Interviewer: The target is a bacterial DUF4375 domain-containing protein, possibly just one domain of it: MTEIERNDYFYVCSLIEYIARETKNHRGYIVECIGQEGIENLLYDAEVNHCLSFEQVCDEVVEVYKIKEGKFDTISECQYDVPSFLDIGKLYSIMIEDCAKEGNEAEELIKIFTSFISDEISDFNTDLYYQNPDYIECSYKEGQLLA

The starting binder is an antibody Fv, numbered sequentially along each chain: VH: QVQLPESGPRLVKPSETLSLTCSVSGELIEESFNLYTWIRQHPGKGLEWIGNISRKGRTTYSPSLKTRLTISIDTSKNQFYLRLNSATAADTAVYYCARLGFEIDEELGFVPFMDVWGQGTTVTVSS VL: DIVMTQSPLSLPVTPGEPASISCRSSQSLVVGDGLSYLDWYLQKPGQSPQLLIYLDSIRASGVPDRFSGSGSGTYFTLKISRVEAEDVGVYYCMQHLNLRLTFGQGTKVEIK

Computed backbone of the complex, before any changes:
Amino acid sequence: MTEIERNDYFYVCSLIEYIARETKNHRGYIVECIGQEGIENLLYDAEVNHCLSFEQVCDEVVEVYKIKEGKFDTISECQYDVPSFLDIGKLYSIMIEDCAKEGNEAEELIKIFTSFISDEISDFNTDLYYQNPDYIECSYKEGQLLA
Amino acid sequence: QVQLPESGPRLVKPSETLSLTCSVSGELIEESFNLYTWIRQHPGKGLEWIGNISRKGRTTYSPSLKTRLTISIDTSKNQFYLRLNSATAADTAVYYCARLGFEIDEELGFVPFMDVWGQGTTVTVSS
Amino acid sequence: DIVMTQSPLSLPVTPGEPASISCRSSQSLVVGDGLSYLDWYLQKPGQSPQLLIYLDSIRASGVPDRFSGSGSGTYFTLKISRVEAEDVGVYYCMQHLNLRLTFGQGTKVEIK
């Protein structure tokens, strides 16, 4: 990916994590609500939307895609330091670049977020997110956490 | 360093089109996540925003100028342009181009700021 | 559009003394964690504007620490702790909450 494409994916992945935290949802649910065309539109709009606050863009996305409040909250009672939504967005953007076939990055984004790995990454009351990105990426490819 | 020199005619007759060019140096528009901006300043008055454009040609225009205004971009020439139709004496001003850049901060996210301005070019609209 | 109102419009100063400029917005500029999309610019005589402060309180690179910004959602203040002769010019606040940028009217700072 080019640097511009990395910035687009970093922004959209961070936005998905931000929305999921605000609405207390699994990240797969957020991505399912947005859909393939919606994800592509967000990637296209990233060059303008990154100049707006995450709160403003979050409110618009929630309204447009009818995202409902959920009960998936892994932050409020976390015993470890919770990584920022940007730290998580960067992790996903790296996974997309490493795992996607060229030209299929948006499809890979959807596959990663809707896989088991997004719930594992979101379990901040463990040290999974402190693991080497290679561990997380290999676990995703295997379809289960590695030993 | 990034520089944004403005160029174009200094005198425009009423009813004609005011046309300006901003030449970007020190970075490539095509490789930029930045927005590029036109701002003007009437004699003895304050700053007035005109509009923004992105590398993909996405524009945001001032509502007061929108009906006469076209901002365009040519990434192959690394330039962006201002066209203001049906010029009047009220369009006499110094015109600036500027860059709305950003930085990524671990706590704040994407932080936009306008740190680079051109030197300005004076356009007079008179008969 | 968001209206920005500066006060005072003219501010004569004596070198070595403090100066304070205020800016009021017609709606909140807050963008989480108490930060606001409010920037300050200085236009020195015969020059283009230059960025002084962004996010209401963060000094731009190379800006002396005698400049400080503070504020709450709709009311913002730029302070110069000790005015120097090089600080003369017109100061503008600007909001960028929604990509439709608006400036205050400007505050002309000049030596008495």
């Amino acid at each position: 990916m080019t640097e511009i494409e990395r910035n687009d994916y970093f922004y959209v992945c961070s936005l998905i994590e931000y929305i999921a935290r605000e609405t207390k949802n699994h990240r797969g649910y957020i991505v399912e609500c947005i859909g393939q065309e919606g994800i592509e539109n967000l990637l296209y709009d990233a060059e303008v939307n990154h100049c707006l606050s995450f709160e403003q863009v979050c409110d618009e996305v929630v309204e447009v895609y009818k995202i409902k409040e959920g009960k998936f909250d892994t932050i409020s009672e976390c015993q470890y330091d919770v990584p920022s939504f940007l730290d998580i967005g960067k992790l996903y953007s790296i996974m997309i670049e490493d795992c996607a076939k060229e030209g299929n990055e948006a499809e890979e984004l959807i596959k990663i977020f809707t896989s088991f790995i997004s719930d594992e990454i979101s379990d901040f009351n463990t040290d999974l997110y402190y693991q080497n990105p290679d561990y997380i990426e290999c676990s995703y490819k295997e379809g289960q956490l590695l030993a | 360093q990034v520089q944004l020199p403005e160029s174009g005619p200094r005198l425009v007759k009423p009813s004609e089109t005011l046309s300006l060019t901003c030449s970007v140096s020190g970075e490539l528009i095509e490789e930029s996540f930045n927005l590029y901006t036109w701002i003007r300043q009437h004699p003895g008055k304050g700053l007035e925003w005109i509009g923004n454009i992105s590398r993909k040609g996405r524009t945001t225009y001032s509502p007061s100028l929108k009906t006469r205004l076209t901002i365009s971009i040519d990434t192959s020439k690394n330039q962006f342009y201002l066209r203001l139709n049906s010029a009047t004496a009220a369009d006499t001003a110094v015109y600036y181009c500027a860059r709305l850049g950003f930085e990524i901060d671990e706590e704040l996210g994407f932080v936009p700021f306008m740190d680079v301005w051109g030197q300005g070019t004076t356009v007079t609209v008179s008969s | 559009d968001i209206v920005m109102t500066q006060s005072p419009l003219s501010l004569p100063v004596t070198p070595g003394e403090p100066a304070s400029i205020s800016c009021r917005s017609s709606q909140s500029l807050v963008v989480g964690d108490g930060l606001s999309y409010l920037d300050w610019y200085l236009q020195k005589p015969g020059q283009s504007p230059q960025l002084l402060i962004y996010l209401d309180s963060i000094r731009a690179s190379g800006v002396p620490d005698r400049f400080s910004g503070s504020g709450s959602g709709t009311y913002f203040t730029l302070k110069i702790s000790r005015v120097e002769a090089e600080d003369v010019g017109v100061y503008y606040c600007m909001q960028h909450l929604n990509l439709r940028l608006t400036f205050g009217q400007g505050t002309k700072v000049e030596i008495k």

How does it sit?

Designer: The structures are modelled, and every verdict on binding is a prediction from those models, not a measurement. The Fv covers a mostly helical surface. VH F33 nestles among target I4, N7, D8, A46, E47 and H50. CDR-H2 faces target Y44, D45, E47 and V48, while CDR-H3 meets target F10, Y11, H50 and C51. VL reaches target L52, S53 and Q56.

Interviewer: VH L108, in CDR-H3, makes no lasting contact with the target. Tighter or looser binding after L108V?

Designer: Tighter, by prediction, so this variant becomes the incumbent. The valine only grazes target F54 and F85. A shorter, branched side chain may settle the loop, but the contacts explain little.

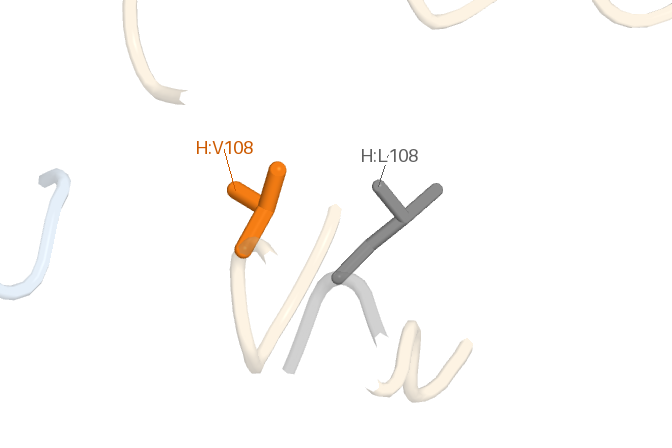
VH L108V, with no target residue near enough to draw; close-ups show old side chains in gray, new ones in orange and target residues in blue. Here and below, any dashes link polar atoms that lie close in one sampled model; some don't hold up in repeat predictions, and the text doesn't count them.

Interviewer: VH F102 rests against target H50, VH E106 skims target S84 and L86, and VL L99 lies against target V48, C51 and L52. How would you describe the impact of F102Y, E106K and L99I together?

Designer: Negligible, the prediction says, and the incumbent stays. All three keep their partners. The ring and the aliphatic chain are replaced with close relatives, and the charge reversal is probably too peripheral to matter much.

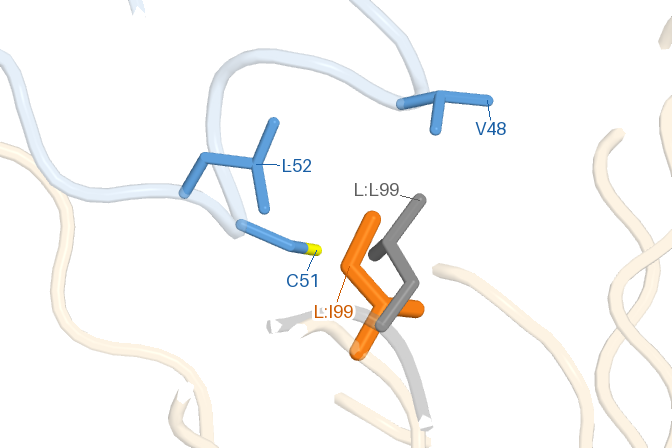
VL L99I with target V48, C51 and L52.

Interviewer: VL H96, in CDR-L3, just brushes target C51. Is the H96T variant going to bind worse?

Designer: Yes, it's predicted to be far worse. Threonine still brushes C51, and VH K56 even gains a backbone hydrogen bond with target E47. The contacts don't account for the loss; perhaps histidine supports the surrounding loops.

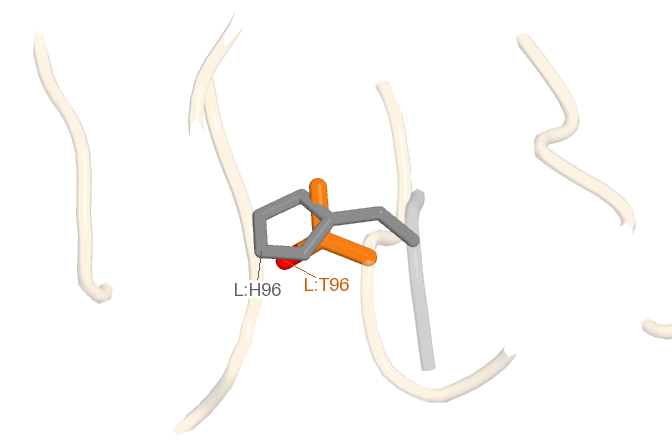
VL H96T, with no target residue close enough to show.

Interviewer: VH K56 lies along target Y44 and E47, hydrogen-bonding to the Y44 backbone. VH F110 fits against target F10, Y11, H50 and F54, and VH P112 against target C51. Would K56N, F110N and P112F hurt binding?

Designer: Yes, they're predicted to hurt badly. The model can't place this variant reliably, so there are no new contacts to read. Shortening the lysine, removing a ring from an aromatic patch and replacing a rigid proline could each contribute.

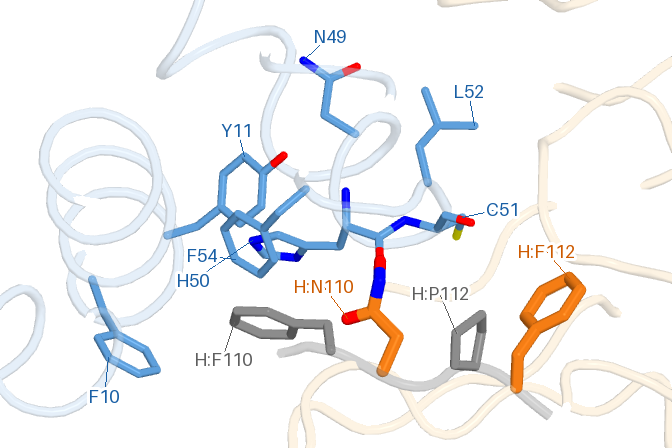
VH F110N and P112F with target residues including F10, Y11, H50, C51 and F54.

Interviewer: VH T60 in CDR-H2 and VL D33 in CDR-L1 both lack a consistent target partner. Do T60Q and D33K cost us anything?

Designer: No, predicted binding improves, and both enter the incumbent. The glutamine just reaches target V48, while the lysine finds no partner. Trading a negative charge for a positive one may suit this acidic target, but neither substitution can be credited separately.

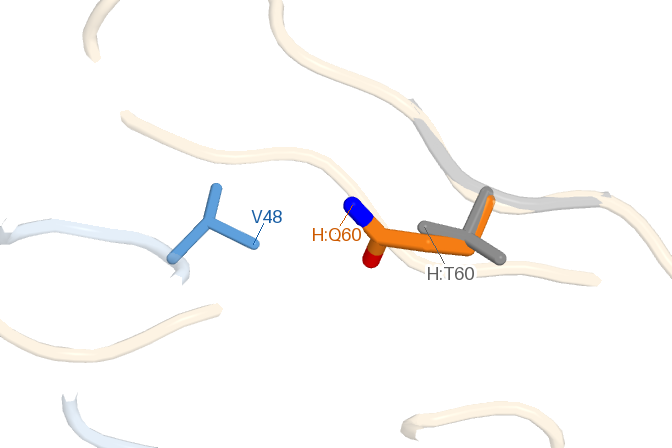
VH T60Q beside target V48.

Interviewer: VH F33 occupies its niche around target N7, D8 and H50, VH K56 holds target Y44 and E47, and VH G109 grazes target F54, F85 and L86. Tighter or looser after F33Y, K56F and G109E?

Designer: Much looser, by prediction, with no dependable bound arrangement. Removing a positive charge and adding a negative one plausibly suits an acidic target poorly, and glycine's flexibility goes too. The tyrosine's share is unknown.

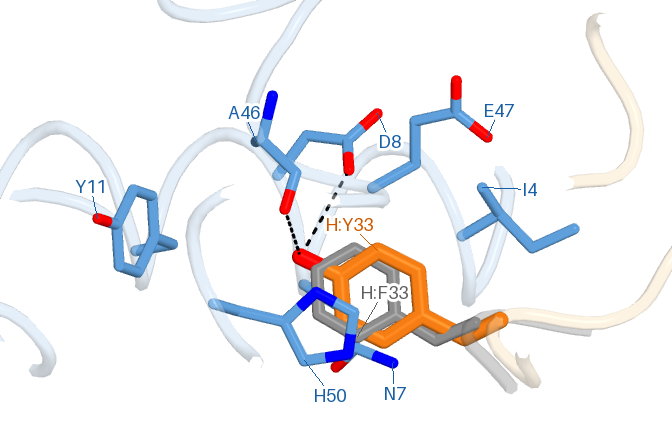
VH F33Y among target I4, N7, D8, Y11, A46, E47 and H50.

Interviewer: VH R58, in CDR-H2, forms a salt bridge with target D45 and leans on target V48. How would you describe the impact of R58P?

Designer: Negative, in the model. The salt bridge disappears and proline hardly reaches V48. VH K56 gains a backbone hydrogen bond with target E47, but that apparently can't replace the charge pair. Proline may also strain the loop.

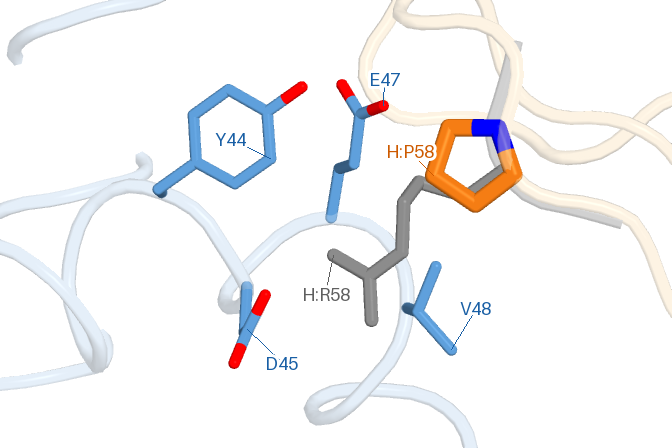
VH R58P with target Y44, D45, E47 and V48.

Interviewer: Take VH F102, against target H50, by itself. Is the F102Y variant going to bind worse?

Designer: No, it's expected to bind about equally, and the incumbent stands. Tyrosine meets H50 as phenylalanine does, which suggests the hydroxyl is tolerated without adding much.

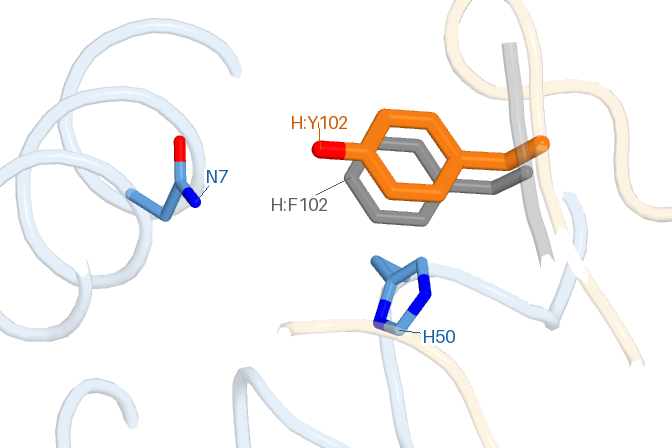
VH F102Y with target N7 and H50.

Interviewer: VH R55, also in CDR-H2, touches target I4 and makes a salt bridge to target E47. Would R55F hurt?

Designer: Yes, it's predicted to hurt. The ring keeps I4 but can't pair with E47. VH K56 picks up a salt bridge to target D8 and a backbone hydrogen bond with E47, yet VH F33 loses I4 and VH I104 loses target F10. Hydrophobic bulk seems a poor exchange for charge here.

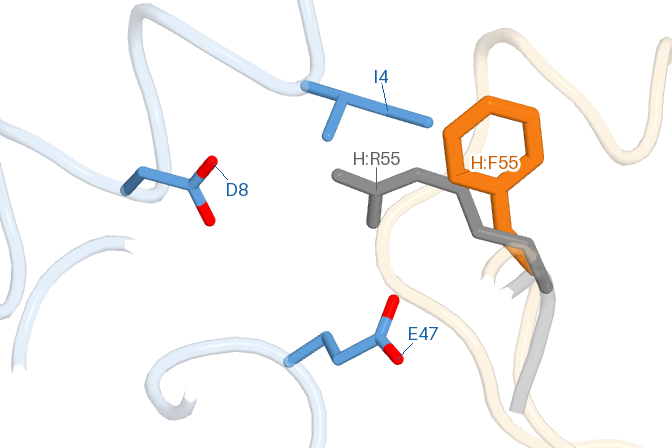
VH R55F with target I4, D8 and E47.

Interviewer: VH F33 still sits among target I4, N7, D8, A46, E47 and H50, and VH K56 against target Y44 and E47. VL L101, in CDR-L3, has no regular target contact. Do F33W, K56R and L101F cost us binding?

Designer: No, the model shows a gain, and all three join the incumbent. Tryptophan gives up I4 but reaches target Y11 and hydrogen-bonds to D8. Arginine keeps the Y44 backbone bond and adds a salt bridge to E47. VH R55 also settles against E47, while VH S54 lets go of it. VL F101 stays off the target. The larger ring and added charge pair are plausible reasons, though neither is isolated.

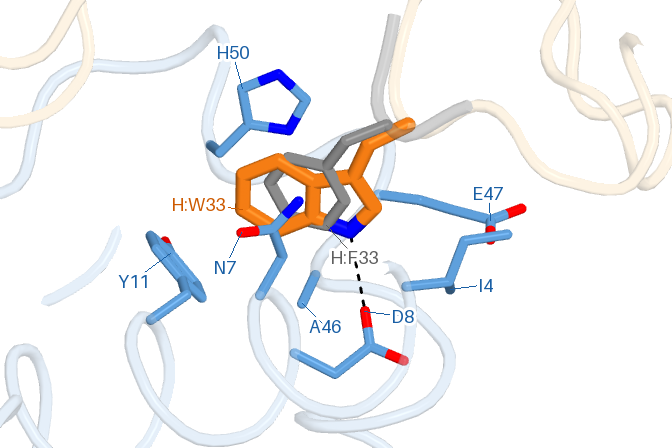
VH F33W among target I4, N7, D8, Y11, A46, E47 and H50.

Interviewer: In this new incumbent, VH F102 still contacts target H50. Tighter or looser after F102Y?

Designer: Neither, really, as modelled, so phenylalanine stays. Tyrosine keeps H50 and now hydrogen-bonds to target N7. That bond may only repay the cost of taking those polar groups out of water.

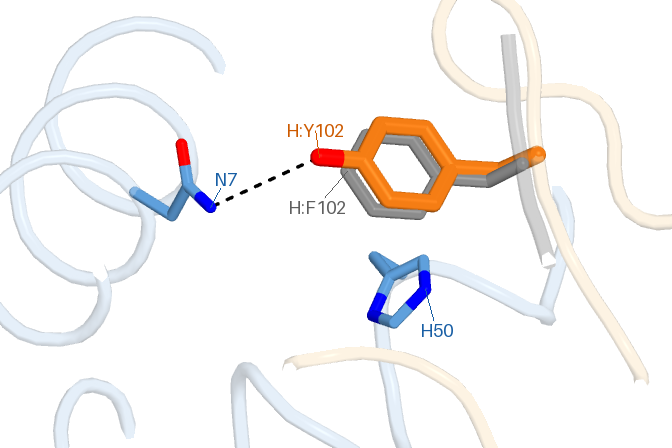
VH F102Y near target N7 and H50.

Interviewer: VL G32, in CDR-L1, has no stable target partner, and VL N98, in CDR-L3, hydrogen-bonds to target Q56. How would you describe the impact of G32S with N98T?

Designer: Negligible, according to the prediction, and neither is kept. Serine finds no partner, and threonine loses Q56 and merely brushes target L52. That hydrogen bond looks dispensable, unless the serine somehow compensates.

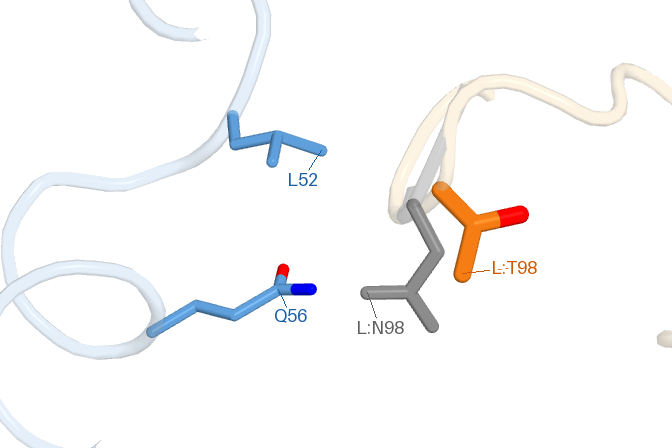
VL N98T with target L52 and Q56.

Interviewer: VH R56 grips target Y44 and E47, VH E107 skims target F85, and VL Y37 rests on target S53. Is a variant with R56W, E107Y and Y37H going to bind worse?

Designer: Yes, far worse, the model predicts. Tryptophan hydrogen-bonds to E47 but loses the salt bridge and Y44. The new tyrosine only skims F85, and histidine mostly withdraws from S53. Gains elsewhere, such as VH R58 reaching Y44, don't compensate. I suspect the lost arginine, though the histidine may share the blame.

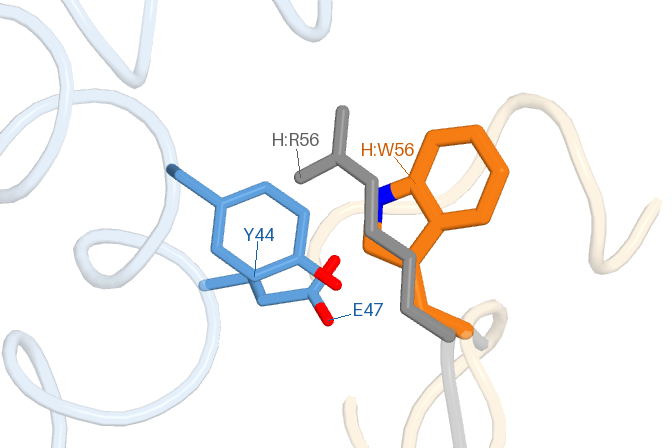
VH R56W with target Y44 and E47.

Interviewer: Would VH F102L, replacing that ring against target H50, hurt binding?

Designer: Yes, it's expected to hurt. Leucine still touches H50, but VH R55 no longer lies against target E47, VH S54 moves in there, and VL N98 loses its bond to target Q56. Since tyrosine is tolerated, a flat aromatic face probably suits the histidine better than a branched chain.

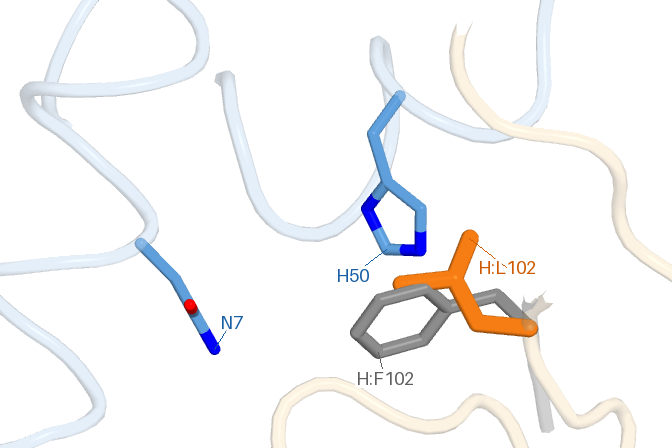
VH F102L with target N7 and H50.

Interviewer: Within CDR-H3, VH F102 meets target H50, VH G109 grazes target F54, F85 and L86, and VH F110 contacts target F10, Y11, H50 and F54. Do F102V, G109T and F110L cost us anything?

Designer: Yes, a great deal of predicted binding is lost. Valine keeps H50 and threonine has no lasting contact. Leucine holds F10, Y11 and F54 but loses H50. Removing both rings from that histidine is a likely cause, though losing glycine could also reshape the loop.

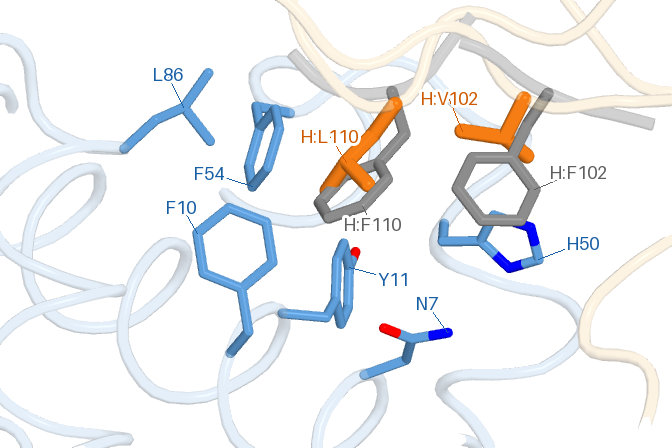
VH F110L and F102V with target N7, F10, Y11, H50, F54 and L86.

Interviewer: With VH F110 in that same aromatic patch and VL Y37 on target S53, is binding tighter or looser after F110T and Y37H?

Designer: Far looser, by prediction. Threonine touches target H50 and hydrogen-bonds to its backbone, but abandons target F10, Y11 and F54. Histidine hydrogen-bonds to S53, while VL V31 loses that residue. New polar bonds apparently don't replace broad aromatic contact, although the two substitutions can't be separated.

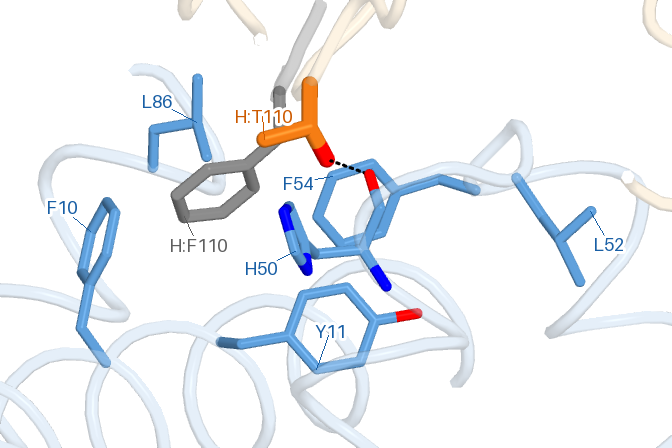
VH F110T with target F10, Y11, H50, L52, F54 and L86.

Interviewer: VL A60, in CDR-L2, doesn't engage the target. How would you describe the impact of A60F?

Designer: Negligible, most likely; the prediction hardly moves. Phenylalanine doesn't engage it either, so the added bulk presumably has nothing to work against.

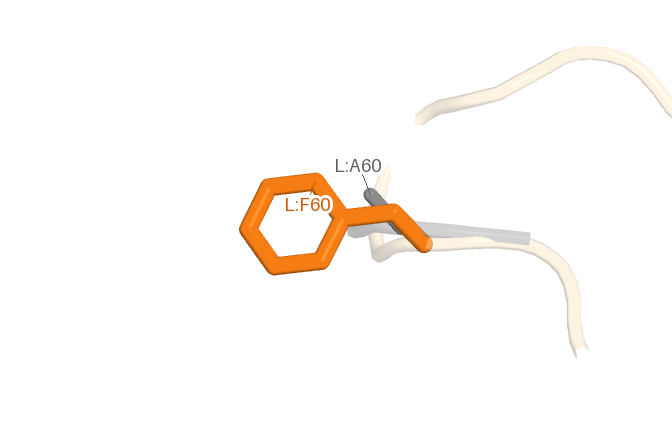
VL A60F, with no target residue within drawing range.

Interviewer: Which design comes out best overall?

Designer: The incumbent carrying VH F33W, K56R, T60Q and L108V, with VL D33K and L101F. It's predicted to bind far better than the start, with a confidently modelled interface: VH: QVQLPESGPRLVKPSETLSLTCSVSGELIEESWNLYTWIRQHPGKGLEWIGNISRRGRTQYSPSLKTRLTISIDTSKNQFYLRLNSATAADTAVYYCARLGFEIDEEVGFVPFMDVWGQGTTVTVSS VL: DIVMTQSPLSLPVTPGEPASISCRSSQSLVVGKGLSYLDWYLQKPGQSPQLLIYLDSIRASGVPDRFSGSGSGTYFTLKISRVEAEDVGVYYCMQHLNLRFTFGQGTKVEIK

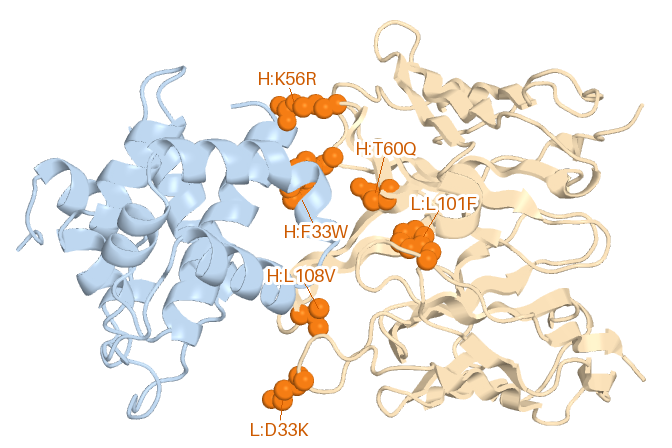
The final complex, with the target pale blue, the binder pale orange and side chains that differ from the start as orange spheres.

Interviewer: So what does this target want from a binder?

Designer: The predictions favor aromatic rings around target H50: phenylalanine or tyrosine at VH 102, phenylalanine at VH 110 to cover target F10, Y11 and F54 as well, and tryptophan at VH 33, which also hydrogen-bonds to target D8. They favor long, positive side chains facing target D45 and E47, supplied by VH R55, R56 and R58. VH L35, VH P112 and VL L99 provide nonpolar cover around target C51 and L52, and VL Y37 meets target S53. The support for VH 33, 56 and 110 comes from combined substitutions, so it's less direct.

They argue against neutralizing those CDR-H2 charges, swapping the CDR-H3 rings for smaller side chains, or counting on an extra hydrogen bond alone. Nor is a position with little contact necessarily free to change: the predictions favor valine at VH 108 and keeping histidine at VL 96, though both scarcely reach the target.